Q: The target is a bacterial PemK/MazF family toxin: MRRGEVWWAELPQPAGRRPVVLLSRDAAYKVRTSVTVGLITRTMRAIPVEAPLSTKDGMSQQCVANLDDILTIPKTRLVERITTLSSQKMSAIGKAIFFALDLKP
The starting antibody Fv is: VH: EVQLVQSGAEVKKPGSSVKVSCKASGGSFSYSSISWVRQAPGQGLEWMGAIFIFFIQVNYAQKFQGRVTITADESTSTAYMELSSLRSEDTAVYYCARRDFGPDQRTYWGQGTLVTVSS VL: NFMLTQPHSVSESPGKTVTISCTRSSGNIANVAVQWYQQRPGSAPTTVIYENKKRPSGVPDRFSGSIDSSSNSASLTISGLKTEDEADYYCQSFDALSSALIFGGGTKLTVL

Structure prediction before any mutation:
């Protein structure tokens, strides 16, 4: 597990089985029992908390990482890796986090 | 209530530049985007580009890349669009359109600025 | 990028219902929010629908928006037509990567 991987996660209802992007620093996956992720959803509203993903990123369809939905979950809820995002895409996710959490770059 | 007031109409010669202003009031300017959209006489709406104020990030339509410059001044809540190397086909009404990223994410439109390019 | 195609014109009588279509050429219409604008002659556009079906405050409930995934289209429906509804109507969506605004060609609504 590394930052920038996209995994299927089994989340509590109503979310259920959802793709998530791993946001924790790489060292956390070796030492922590829980890690921080961003939820991925299919409908995009074209707002700054959303980072678009597509089949070019290894997703099955066009979707968004929605950085208003940041969760800390047990690693045991991560069941299957889907893809690994590029550094450019992770930079876009970083900007969306800055907006979502009102952080000045 | 969000309001957008644009600068007045302009008459320009081919090859010159125009800079249109869009002063915003109401809402939170920092948590918004300002698009520039033009409409030639009898034609539809054409997106030129947008600025995302929080990041000061500007995206341009490919057609206008290299000719348009979009800026903003947070201290005056004003966005600007400058179009260079004007041609007669650039004659249009130029609108600013603001989208707030709060609970009501409708688009608010300025009154429009007529730019006439004539030889 | 994709295109949004609208009929050039539609007409209907006062009190009746009209539907204006907006068909997306590629990609899925349901995946990205659709906006609708009304523009009366000589005036700036105003928003009548955002995020597919949401009405801004002050917009009458006789305006409604819908998505049809099977035809890859959005629709604006105006019931109880009034002469004041005579205007140009534009649909708009976003390019998923750049957030660029993509407008339909516009539909002239005539109320006869």
């Amino acid at each position: 597990m590394r930052r920038g991987e996209v995994w299927w996660a089994e989340l509590p209802q109503p979310a259920g089985r959802r793709p998530v992007v791993l946001l924790s620093r790489d060292a956390a996956y070796k030492v922590r029992t829980s890690v921080t992720v961003g939820l991925i959803t299919r409908t995009m509203r074209a707002i700054p908390v959303e980072a678009p993903l597509s089949t070019k990123d290894g997703m099955s369809q066009q979707c968004v990482a929605n950085l208003d939905d940041i969760l800390t979950i047990p690693k045991t809820r991560l069941v299957e890796r889907i893809t690994t995002l590029s550094s450019q895409k992770m930079s876009a996710i970083g900007k969306a986090i800055f907006f979502a959490l009102d952080l000045k770059p | 209530e969000v309001q957008l007031v644009q600068s007045g109409a302009e008459v320009k010669k081919p090859g010159s530049s125009v800079k249109v202003s869009c002063k915003a009031s109401g809402g939170s300017f920092s948590y918004s985007s300002i698009s520039w959209v033009r409409q030639a006489p009898g034609q539809g709406l054409e997106w030129m580009g947008a600025i995302f104020i929080f990041f000061i990030q500007v995206n341009y339509a490919q057609k206008f890349q290299g000719r348009v410059t979009i800026t903003a001044d947070e201290s005056t809540s004003t966005a600007y669009m400058e179009l260079s190397s004007l041609r007669s086909e650039d004659t249009a009404v130029y609108y600013c359109a603001r989208r707030d990223f709060g609970p009501d994410q409708r688009t608010y439109w300025g009154q429009g600025t007529l730019v006439t390019v004539s030889s | 990028n994709f295109m949004l195609t609208q009929p050039h014109s539609v007409s209907e009588s006062p009190g009746k219902t009209v539907t204006i279509s907006c068909t997306r050429s590629s990609g899925n219409i349901a995946n990205v929010a659709v906006q609708w604008y009304q523009q009366r002659p000589g005036s700036a556009p105003t928003t009548v629908i955002y995020e597919n079906k949401k009405r801004p405050s002050g917009v009458p409930d006789r305006f409604s928006g819908s998505i049809d995934s099977s035809s890859n289209s959005a629709s604006l429906t105006i019931s109880g037509l009034k002469t004041e509804d005579e205007a140009d109507y534009y649909c708009q969506s976003f390019d998923a990567l750049s957030s660029a605004l993509i407008f339909g060609g516009g539909t002239k609504l005539t109320v006869l």
How does it sit?

A: All structures and binding outcomes here are computed, not measured. With each chain numbered sequentially, heavy-chain Y31, F54, F55 and F101 surround F99 on a target helix. Heavy-chain R99 and light-chain N31 and A33 hydrogen-bond to the target's loop backbone at M44–A46. Each candidate modifies the best design so far, the template.

Q: Heavy-chain Y31 touches target F99 and D102, and light-chain E51 meets target R45. Is Y31R/E51N predicted to bind worse than the template?

A: No, better, so it becomes the template. The arginine hydrogen-bonds to target F99's backbone and forms a salt bridge with D102, while the asparagine stays against R45. Charge pairing may help, though neither replacement is isolated.

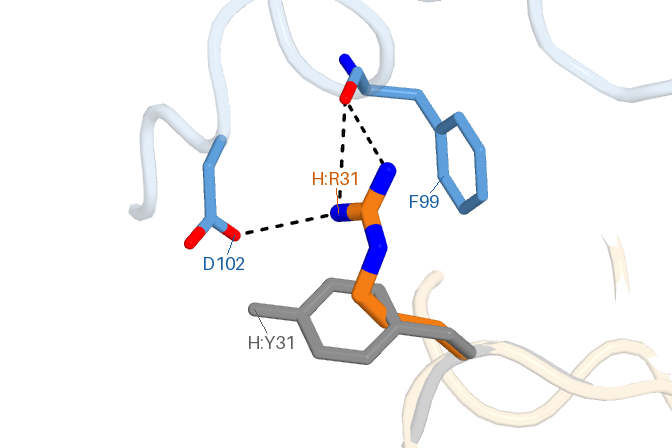
Heavy-chain Y31R, old side chain gray and new orange, with target F99 and D102 in blue. Dashes in these pictures mark polar contacts in a single prediction; only those that persist from model to model count as bonds in the text.

Q: Heavy-chain F55 lies against target P48, K95 and F99, and light-chain N51 against target R45. Should I expect F55G/N51R to change binding?

A: Yes, for the worse. Glycine holds no lasting contact, and arginine puts positive charge near target R45. Lost packing and repulsion could both contribute.

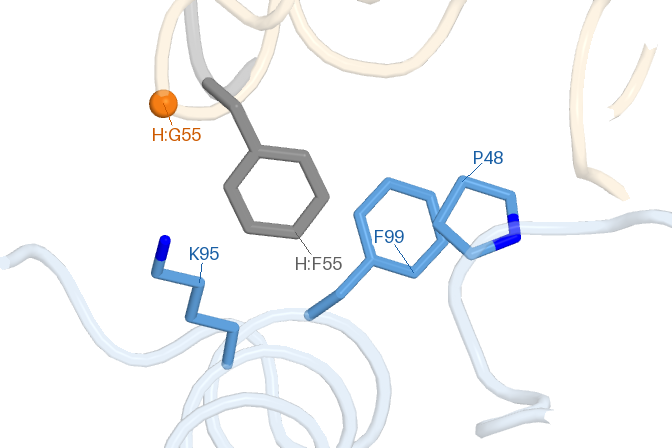
Heavy-chain F55G with target P48, K95 and F99.

Q: Heavy-chain F54 contacts target F98, F99 and K104, and light-chain A33 contacts target M44 and R45. Is F54I/A33F a predicted gain, loss or neutral?

A: A large loss. No reliable binding arrangement emerges, so contacts cannot explain it.

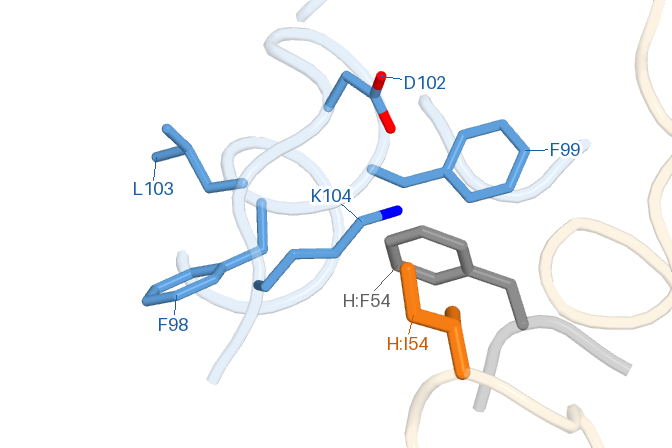
Heavy-chain F54I with target F98, F99 and K104.

Q: Heavy-chain R31 bonds to target F99 and D102, and heavy-chain F101 rests on target I47, P48 and F99. Predicted verdict on R31W/F101L?

A: Strongly detrimental, and the antibody cannot be placed with confidence. Removing both a charge pair and the phenylalanine ring may undermine the grip around target F99.

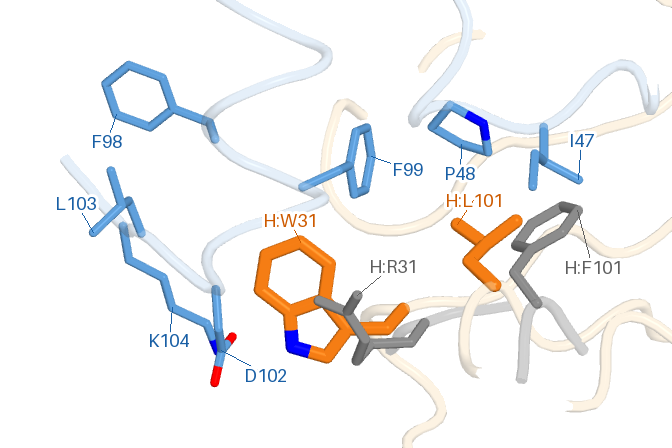
Heavy-chain R31W/F101L with target I47, P48, F99 and D102.

Q: Heavy-chain F55 covers target P48, K95 and F99, and light-chain N31 meets target M44 and Q62. Is F55L/N31R predicted to bind worse?

A: Yes, worse. The arginine reaches target R42 and hydrogen-bonds to Q61 and Q62, but leucine retains only K95. As with glycine, losing the ring's broad coverage may be costly.

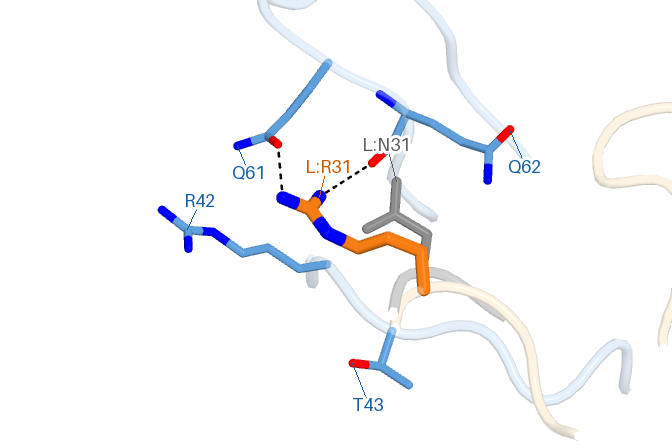
Light-chain N31R with target R42, Q61 and Q62.

Q: Heavy-chain Q57 hydrogen-bonds to target K95, and heavy-chain F101 touches target I47, P48 and F99. Should I expect Q57K/F101W to leave binding intact?

A: No, expect it to be much worse. Tryptophan keeps the same partners, but the K95 bond disappears, as do other contacts with target I47 and M44. Lysine may be repelled, and the larger ring may displace neighbours.

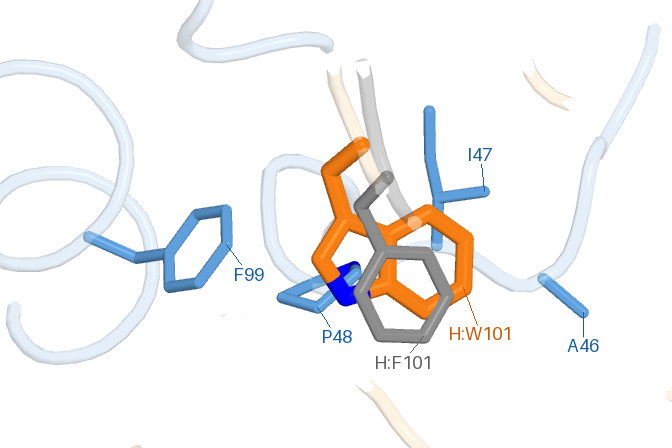
Heavy-chain F101W with target I47, P48 and F99.

Q: Heavy-chain S30 grazes target K104, and light-chain A96 touches target Q62. Is S30R/A96V a gain, loss or neutral?

A: A predicted gain, and the new template. Arginine forms a salt bridge with target D102, and valine settles against M44 and P52. Either the charge pair or the added hydrophobic packing could be responsible.

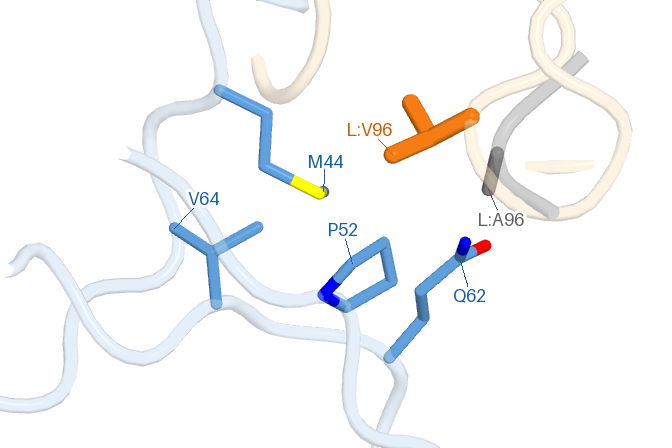
Light-chain A96V with target M44, P52 and Q62.

Q: Heavy-chain G102 and light-chain A30 have no consistent target contact. Verdict on G102D/A30G?

A: Beneficial in the prediction, so both enter the template. The aspartate only brushes target F99 and the glycine has no regular partner, though light-chain L97 now meets target Q62. These contacts explain little.

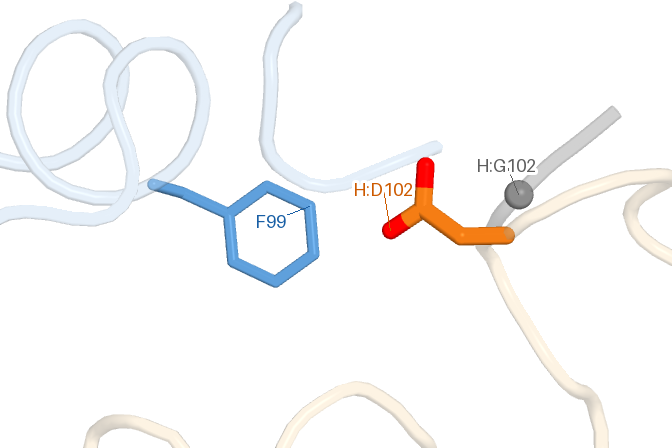
Heavy-chain G102D with target F99.

Q: Heavy-chain D102 brushes target F99, while light-chain N31 touches target R42 and bonds to M44. Is D102P/N31T predicted to bind worse?

A: Yes, far worse. Threonine keeps the backbone bond but loses target R42, and light-chain L97 leaves target Q62. Proline makes no stable contact and might distort its loop.

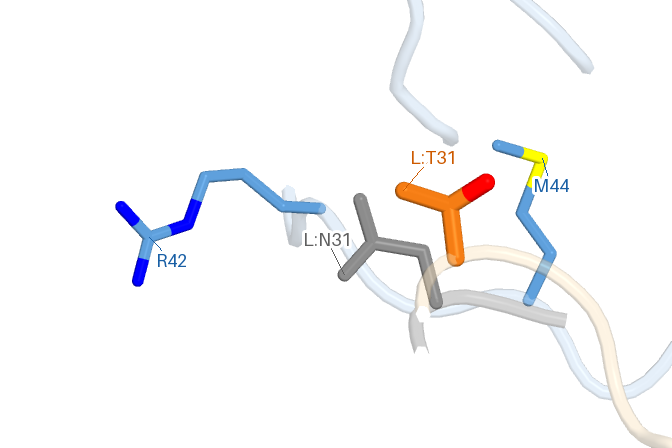
Light-chain N31T with target R42 and M44.

Q: In this template, heavy-chain R30 only skims target K104 and P105, and light-chain N31 meets target R42 and M44. Should I expect R30I/N31T to change binding?

A: Yes, for the worse. Isoleucine finds no lasting partner, and the same target R42 and Q62 contacts vanish. That recurrence casts suspicion on threonine without isolating it.

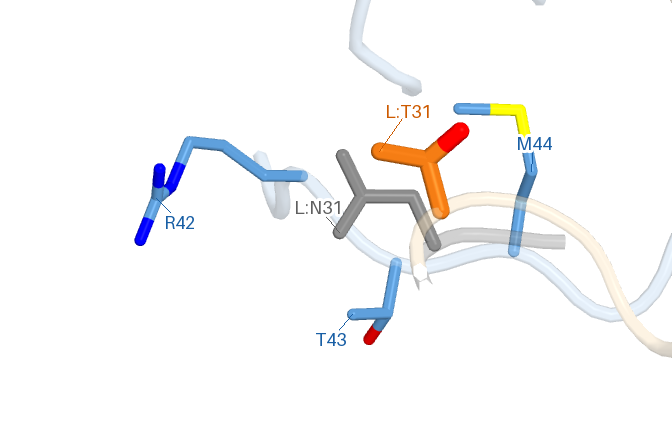
Light-chain N31T with target R42, T43 and M44.

Q: Heavy-chain R99 hydrogen-bonds to the backbone of target R45 and A46, and light-chain V32 rests on target M44. Is R99K/V32Q a gain, loss or neutral?

A: A large predicted loss. Lysine scarcely reaches target A46, and glutamine only grazes M44. Lysine probably cannot reproduce arginine's forked hydrogen bonding, and a polar amide may suit methionine poorly.

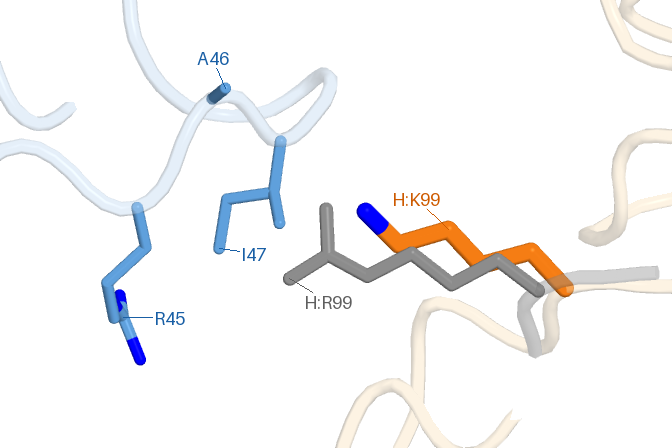
Heavy-chain R99K with target R45 and A46.

Q: Light-chain V32 and L97 touch target M44 and Q62, respectively. Verdict on V32I/L97W?

A: Predicted to be about neutral, so the template stays. Isoleucine keeps target M44, and tryptophan spreads over P52, L53, S54 and Q62. The wider contact brings no evident benefit.

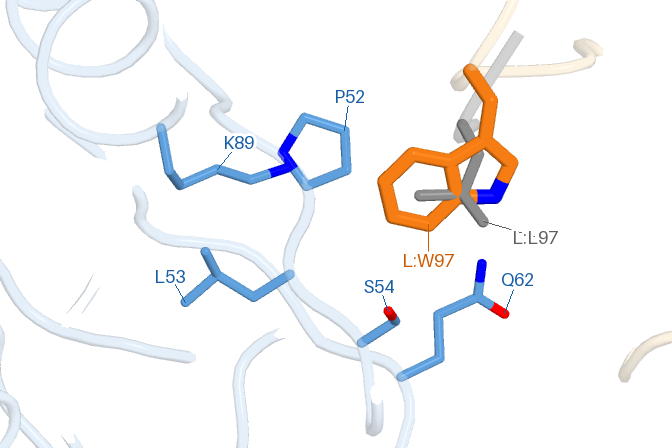
Light-chain L97W with target P52, L53, S54 and Q62.

Q: Heavy-chain Q105 lies on target I47, and light-chain N31 meets target R42 and M44. Is Q105V/N31Q predicted to bind worse?

A: No, about equally, and the template stands. Valine keeps target I47, while glutamine retains the M44 bond and adds bonds to the R42 and Q62 backbones. Light-chain L97 loses target Q62, perhaps offsetting the additions.

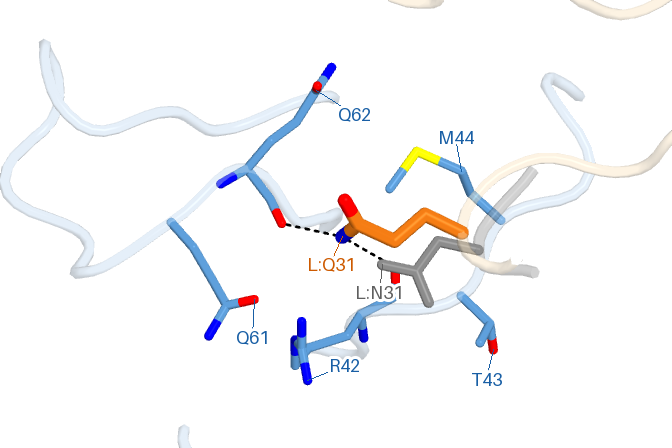
Light-chain N31Q with target R42, M44 and Q62.

Q: Heavy-chain R99 bonds to target R45 and A46, and light-chain N31 contacts target R42 and M44. Should I expect R99V/N31S to leave binding intact?

A: No, expect a large decline. Valine loses arginine's bonds, and serine keeps target M44 but not R42. Together with the lysine candidate, this suggests those arginine bonds matter, though neither candidate isolates them.

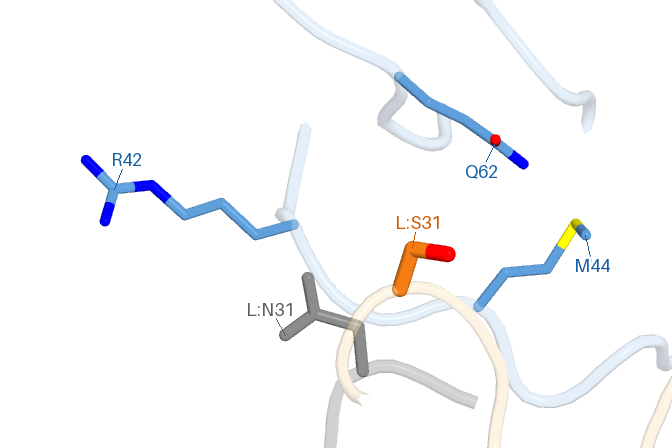
Light-chain N31S with target R42, M44 and Q62.

Q: Heavy-chain R31 engages target F99 and D102, and heavy-chain F54 covers target F98 and F99. Is R31N/F54T a gain, loss or neutral?

A: A predicted loss. Asparagine hardly reaches target F99, and threonine keeps F99 but not F98. The missing salt bridge and reduced aromatic packing are plausible causes.

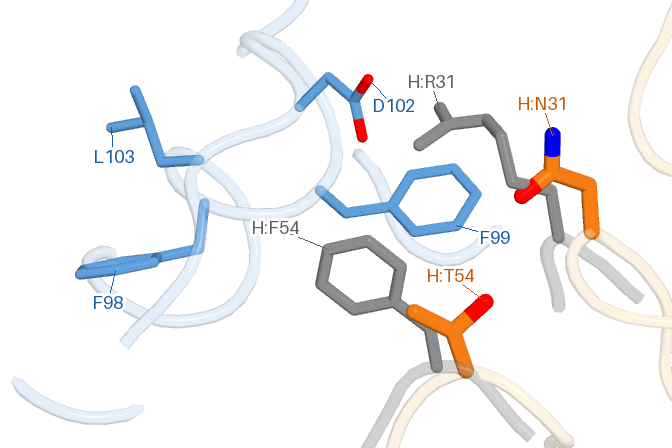
Heavy-chain R31N/F54T with target F98, F99 and D102.

Q: Which design is best overall?

A: The template carrying heavy-chain S30R/Y31R/G102D and light-chain A30G/E51N/A96V. It has a confidently modelled interface and is predicted to bind far better than the start.
Its sequence is: VH: EVQLVQSGAEVKKPGSSVKVSCKASGGSFRRSSISWVRQAPGQGLEWMGAIFIFFIQVNYAQKFQGRVTITADESTSTAYMELSSLRSEDTAVYYCARRDFDPDQRTYWGQGTLVTVSS VL: NFMLTQPHSVSESPGKTVTISCTRSSGNIGNVAVQWYQQRPGSAPTTVIYNNKKRPSGVPDRFSGSIDSSSNSASLTISGLKTEDEADYYCQSFDVLSSALIFGGGTKLTVL

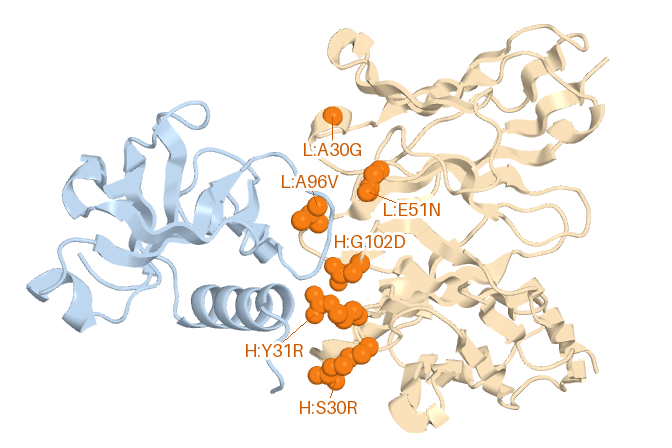
The final complex, target pale blue and binder pale orange, with side chains that differ from the start as orange spheres.

Q: What does this target want from a binder?

A: Because replacements come in pairs, individual roles are inferred. Around the target's helix and nearby I47 and P48, the predictions favor phenylalanines at heavy-chain 54, 55 and 101. They also favor arginine at heavy-chain 31 to pair with target D102, and neutral glutamine at heavy-chain 57 to bond with target K95.

Along the target's loop, they favor arginine at heavy-chain 99 to hold the backbone. Around target M44, they favor backbone bonds from light-chain 31 and 33, with an amide side chain at 31, a small one at 33, and branched hydrophobic ones at 32 and 96.

They disfavor shrinking those phenylalanines, replacing either arginine, or adding positive charge beside target R45 or K95. Extra contacts alone do not ensure better predicted binding.